Substitutions in an antibody Fv against ribosomal protein uL29

The target is the large ribosomal subunit protein uL29 from Bacteroidota: MKASVVREMTTQEIKEQLEELKLTYSKTKMGHTISPLENPLELKKARKNIARLSTELRSRQLTSEQQ

The starting Fv, numbered sequentially along its heavy (H:) and light (L:) chains, with target residues left unprefixed, is: VH: QVQLQESGPGLVKPSETLSLTCTVSGGSMGDDLWSWIRQPPGKGLEWIGYIIDSGSADYNPSLKSRVTISVDTAKNQFSLNLNSVTAADTAVYYCAREPLREDSDGDYFILEVVWGQGTPVTVSS VL: DIVMTQSPLSLPVTPGEPASMSCRSSQSLVDSDGDNELDWYLQKPGQSPQLLIYLASNRASGVSDRFSGSGSGTNFTLKISRVEAEDVGVYYCMQSLQDPLTFGPGTKVDIK

Backbone model:
Amino acid sequence: MKASVVREMTTQEIKEQLEELKLTYSKTKMGHTISPLENPLELKKARKNIARLSTELRSRQLTSEQQ
Amino acid sequence: QVQLQESGPGLVKPSETLSLTCTVSGGSMGDDLWSWIRQPPGKGLEWIGYIIDSGSADYNPSLKSRVTISVDTAKNQFSLNLNSVTAADTAVYYCAREPLREDSDGDYFILEVVWGQGTPVTVSS
Amino acid sequence: DIVMTQSPLSLPVTPGEPASMSCRSSQSLVDSDGDNELDWYLQKPGQSPQLLIYLASNRASGVSDRFSGSGSGTNFTLKISRVEAEDVGVYYCMQSLQDPLTFGPGTKVDIK
């Protein structure tokens, strides 16, 4: 998902996507533990996605709290 | 605050095995990718491989026949073994960690990439 | 292997002015999600590398907003809006699309 798409998402859409990404990340890591045939780059990408959505969500929270 | 420190011999003879250990302090090893990277003198960075806490590892194909990365989560350490070294393996060796750090509520996540200081290794007779 | 190239290899800068550098890949870095798997690192003199930008345009935590990344596919740019003395070092791009992870040769940024 492109960074410009994240900025166009509603805060609720970001929250929902973040919850889905966290769940997918947990399942992917469990798959690596049980069957180490998965590409660990999937874990790296999942972390990047969680981080950029979380950063945007936090930025919106800080702006709202300042108002 | 997570810190990484490489340790091992700075001089290795040709044809022998280079063995390095990375010690992790200030945190545990779960949920992370644990990497080795090297930088030959005057050259750019070269990725060697990474491992996760389950022991699943992935290696640079050019090194795969000679390299093993292992993890010991009880000691908060991961290690690099590179067999049959030559002068071409002379480099500064870095360990690195890519954690996902979260606040106390689990709501705010940041990507934190931490590298060790690097340890110079020379392969020479 | 995906070959990464950078230009210029040496970039003399004047504090207070903007700076720009390029990174090219031998094939597209767009993944199945439509993201560009391109990261930027800075290695300051005598230090280990530090992450500046991930997924082409996202600043890492603690990185000044003077740094910005852009680009897509095979062409990427890192910009510094106002250079400071602490920005001196070697800037590496790295692709994370596929193994082996590969770095560019670096752009050495130095004060004129």

All structures and outcomes here are computed predictions, untested by experiment.

The first variant makes H:L100I, H:G106W and H:F109Y in CDR-H3. H:L100 packs on R47 and I50, H:G106 has no steady contact, and H:F109 lies against K22, I50 and S54, hydrogen-bonding to S54 through the backbone. Predicted recognition of the target is poorer. No reliable pose emerges, so the contacts cannot say why.

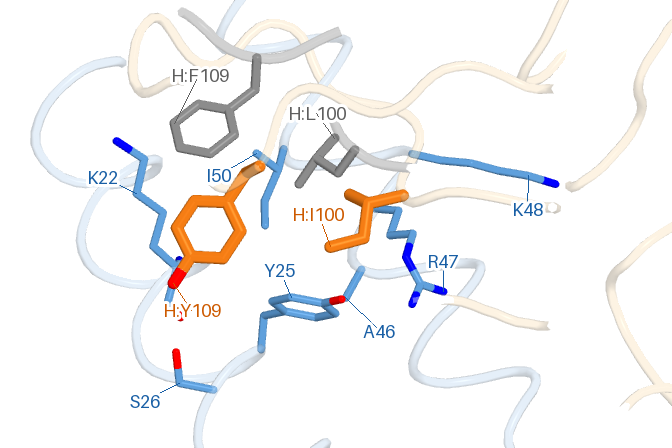
H:F109Y and H:L100I overlaid on the starting pose near K22, R47 and I50, with old side chains gray, new ones orange and target residues blue. Dashes in these pictures mark polar contacts in a single prediction; the description keeps to bonds found in a majority of the models.

Next come H:L111S, L:G34Y and L:D35S. H:L111 grazes R47, K48 and A51, and L:G34 grazes K2, while L:D35 forms salt bridges with K45 and R52 and hydrogen bonds to the backbone of M1 and K2. Once these are introduced, the Fv is predicted to bind more weakly. H:S111 loses touch with the target, L:Y34 only brushes it, and L:S35 keeps just the packing on M1. Lost nonpolar contact or lost charge pairing could be responsible.

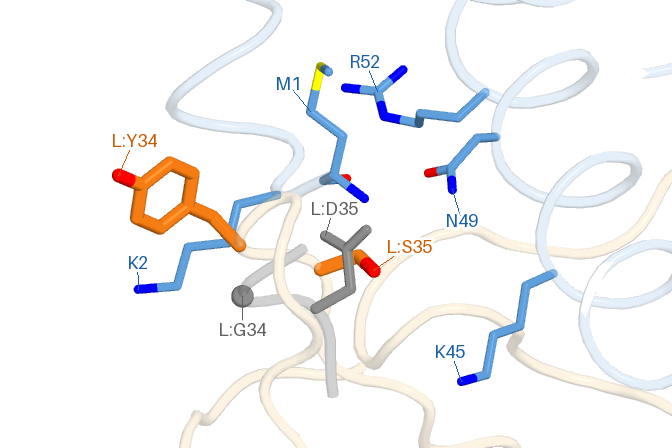
L:D35S and L:G34Y beside M1, K2, K45 and R52.

H:D31E, L:D31L and L:G34N alter both first CDRs. H:D31 pairs with K29 and makes backbone hydrogen bonds with Y25 and R47, L:D31 pairs with K45, and L:G34 skims K2. The prediction places this variant far below the incumbent, still the starting Fv. Its pose is uncertain, though leucine clearly cannot replace a carboxylate opposite lysine.

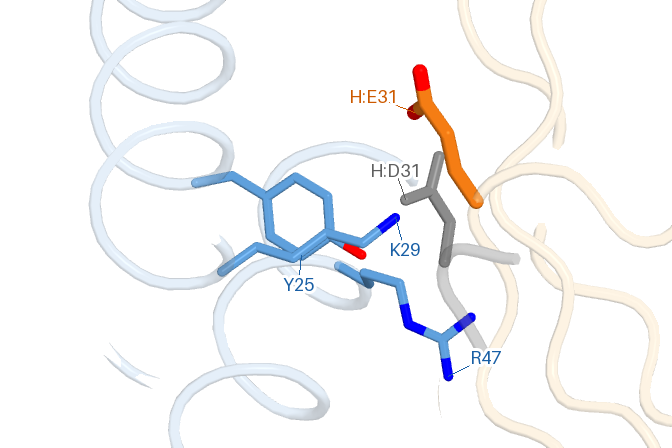
H:D31E with Y25, K29 and R47.

H:Y50F, H:D58N and L:S57V change residues that rest on P40 and L41, rest on P40, and graze A3, respectively. Predicted recognition is intact, about level with the incumbent, which stays. All three keep their contacts, and H:N58 adds a hydrogen bond to N39. The ring at H:50 seems to matter more than its hydroxyl.

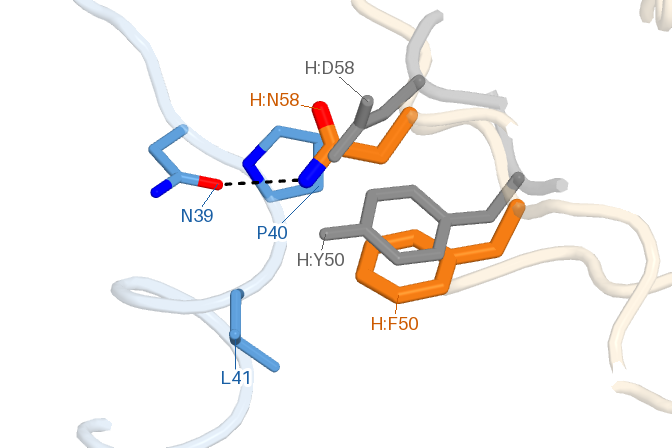
H:Y50F and H:D58N against N39, P40 and L41.

H:D31Y, H:Y50K and H:D53Y replace the partner of K29, the ring on P40 and L41, and a second aspartate just touching K29. With these in place, the Fv becomes a far weaker binder in the model. There is no dependable pose. Removing two acids and adding a lysine plausibly suits this basic surface badly.

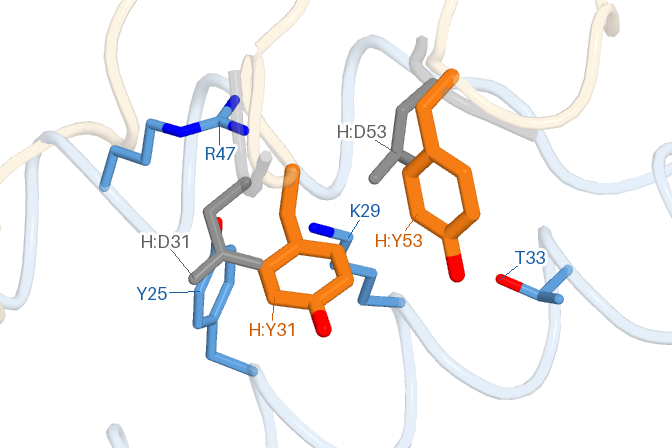
H:D31Y and H:D53Y overlaid on the incumbent's pose near Y25, K29, T33 and R47.

Another variant combines H:Y108H, H:F109V and L:D35S. H:Y108 packs on R58, H:F109 on K22, I50 and S54, and L:D35 pairs with K45 and R52. The prediction puts it above the incumbent, and all three substitutions are carried forward. H:H108 packs on S54, T55 and R58 and hydrogen-bonds to T55, H:V109 keeps I50 and the backbone bond to S54, and L:S35 makes only glancing contacts. Smaller side chains may seat CDR-H3 better on the helix. L:D35S also appeared in a poorer variant, so its own contribution is unclear.

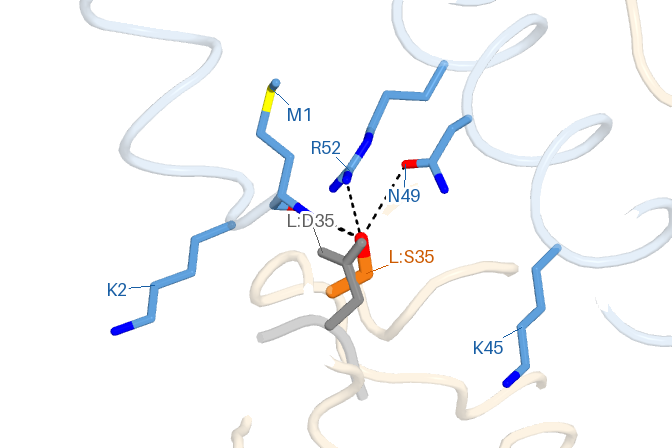
L:D35S among M1, K2, K45, N49 and R52.

H:D58E lengthens a residue lying on P40, while L:S35D restores the aspartate where serine brushes M1, K2, N49 and R52. Predicted recognition is much poorer. H:E58 stays on P40 and L:D35 pairs with K2, K48 and R52, but the pose shifts. H:D105 loses its salt bridge to R58, and H:H108 its contact with S54 and bond to T55. The new ion pairs apparently fail to repay that disturbance of CDR-H3.

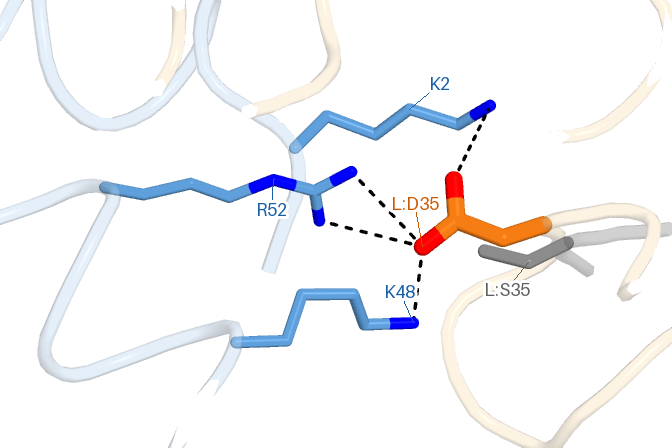
L:S35D with K2, K48 and R52, the earlier binder overlaid on the variant's pose.

H:S56G, H:L100V and L:N58F act on residues that pack on H32, on Y25 and R47, and on R52, respectively. Once they are introduced, expected binding is far weaker. No pose can be trusted. Both β-branched replacements of H:L100 occur in poorer variants, which hints that leucine's shape matters, though neither was tested alone.

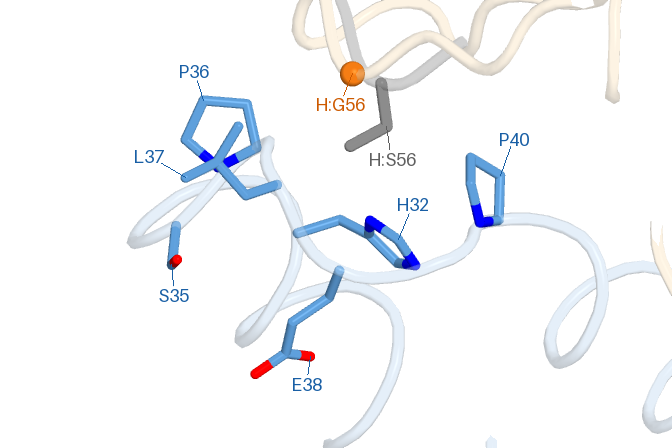
H:S56G near H32, P36, E38 and P40.

H:S54A, H:S56F and L:S96T replace serines that touch T33, touch H32 and hydrogen-bond to K48, respectively. The variant is predicted to fall far below the incumbent. The model finds no convincing pose. Phenylalanine might crowd the target's loop around P36, but either other substitution could contribute.

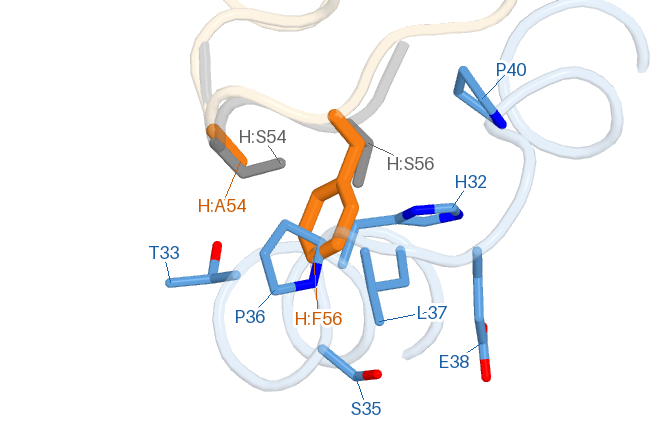
H:S56F and H:S54A overlaid on the incumbent's pose near H32, T33 and P36.

H:I52E and H:D107E change a residue packed on H32 and one that skims S54. Predicted recognition is better, and this variant becomes the incumbent. H:E52 keeps the packing and adds a hydrogen bond to H32, whereas H:E107 has no steady contact. Pairing a carboxylate with the imidazole is the likelier source of the gain, although the two substitutions are not separated.

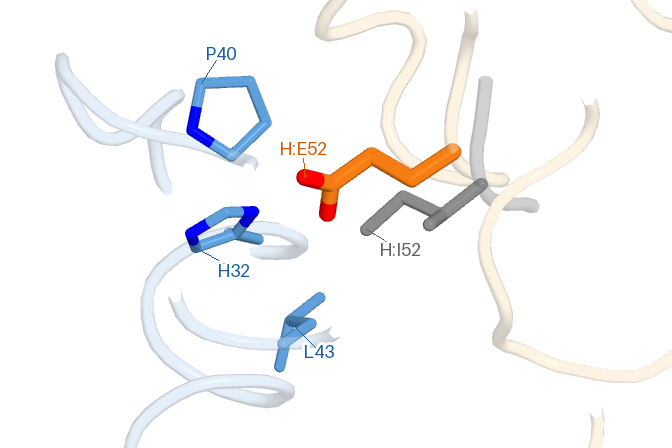
H:I52E with H32, P40 and L43.

In the variant with H:S104P, H:D105L and L:N58T, the first position has no steady contact, the second pairs with R58 and the third packs on R52. With these introduced, the Fv is a weaker binder by prediction. L:T58 still meets R52, but neither H:P104 nor H:L105 engages the target. The lost salt bridge is the simplest explanation, though proline could also constrain the loop.

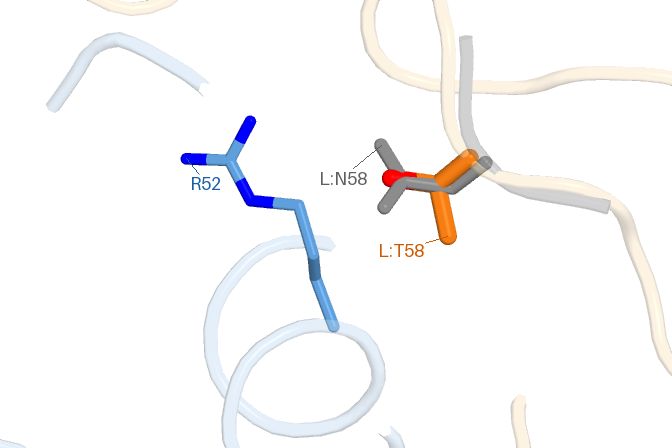
L:N58T beside R52.

H:E52L and H:V109D replace the hydrogen-bond partner of H32 and the valine whose backbone bonds to S54. The prediction ranks this pair far below the incumbent. H:L52 packs on H32, P40 and L43 without the hydrogen bond. H:D109 pairs with R47 but gives up S54, and H:L100 leaves I50. Extra packing and a new salt bridge seem poor substitutes for the two hydrogen bonds.

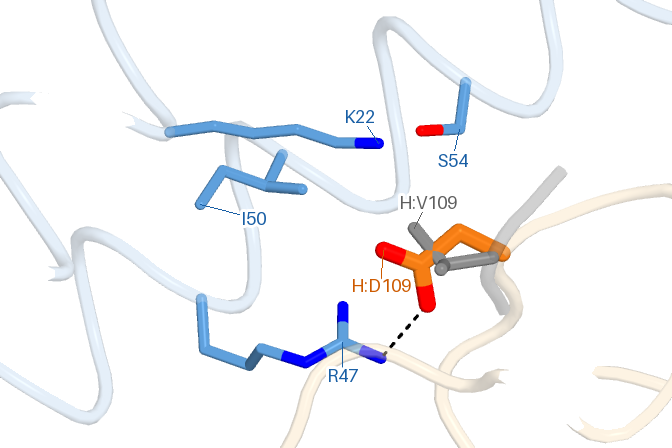
H:V109D among K22, R47, I50 and S54.

H:P99H and H:E102D alter CDR-H3 residues with no steady contact, and accompany L:N58T at the position on R52. Predicted recognition is better, and all three are kept. H:H99 just reaches R47, H:D102 stays clear of the target, and L:T58 remains on R52. These contacts do not explain the gain. L:N58T was also in a poorer variant, so a change in CDR-H3 conformation is one possibility.

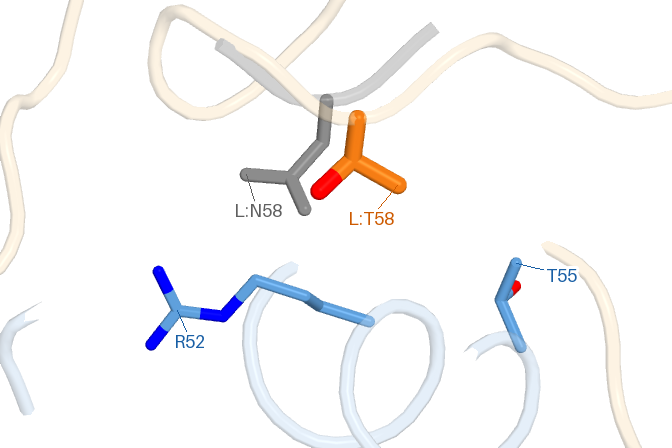
L:N58T with R52 and T55.

H:Y50P, H:S54V and L:Y54P replace the ring on P40 and L41, a serine grazing H32, T33 and P36, and a framework tyrosine that packs on K48, A51 and R52 and bonds to the R52 backbone. Once these are made, the modelled binding is far weaker. No reliable pose is found. The prolines remove two aromatic contacts and probably strain the antibody's own strands.

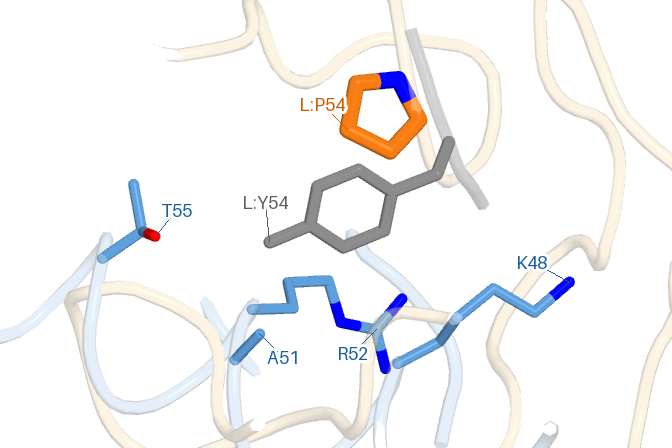
L:Y54P overlaid on the incumbent's pose near K48, A51, R52 and T55.

H:S54E and L:S96R enlarge the serine near H32, T33 and P36 and the serine bonded to K48. The computed ranking places this variant far below the incumbent. Its pose is unresolved, but an arginine beside K44 and K48 would probably bring both crowding and repulsion.

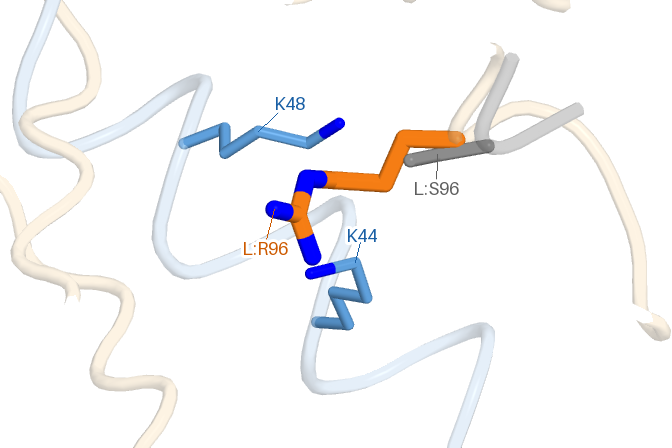
L:S96R overlaid on the incumbent's pose near K44 and K48.

The best design carries H:I52E, H:P99H, H:E102D, H:D107E, H:Y108H, H:F109V, L:D35S and L:N58T. It has a confidently modelled interface and is predicted to bind far better than the starting Fv.

Its sequence is: VH: QVQLQESGPGLVKPSETLSLTCTVSGGSMGDDLWSWIRQPPGKGLEWIGYIEDSGSADYNPSLKSRVTISVDTAKNQFSLNLNSVTAADTAVYYCAREHLRDDSDGEHVILEVVWGQGTPVTVSS VL: DIVMTQSPLSLPVTPGEPASMSCRSSQSLVDSDGSNELDWYLQKPGQSPQLLIYLASTRASGVSDRFSGSGSGTNFTLKISRVEAEDVGVYYCMQSLQDPLTFGPGTKVDIK

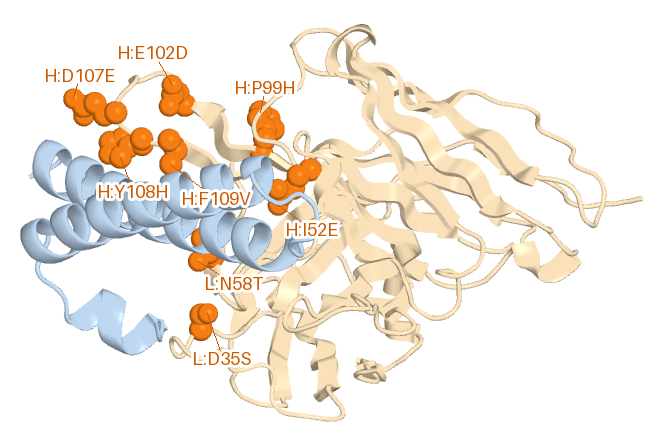
The final complex, with the target pale blue, the binder pale orange and side chains that differ from the start as orange spheres.

The predictions favor a binder that meets this target's basic helices with well-placed acids. In the final model H:D31 pairs with K29, H:E98 with K44, L:D31 with K45, L:E37 and L:D39 with K48, and H:D103 and H:D105 with R58. Several of these were never varied, so their value is inferred from the structure. H32 appears to prefer a hydrogen-bonding partner such as H:E52.

Between the charges, the models favor an aromatic ring at H:50 on P40 and L41, tyrosine at L:54 along K48, A51 and R52, and leucine at H:100 on R47 and I50. Histidine at H:108, which ends up against L57, R58 and Q61, and valine at H:109, with its backbone bond to S54, suit the target's last helix. Serine is the best-supported choice at H:54, H:56 and L:96.

The predictions disfavor lysine or arginine at H:50 or L:96, proline in place of the contact tyrosines, and loss of the acids facing K29 and R58, although each was tried only alongside other substitutions. They also argue against adding acids wherever a salt bridge is possible, since the variants introducing L:D35 and H:D109 gain ion pairs, lose CDR-H3 contacts and fare much worse.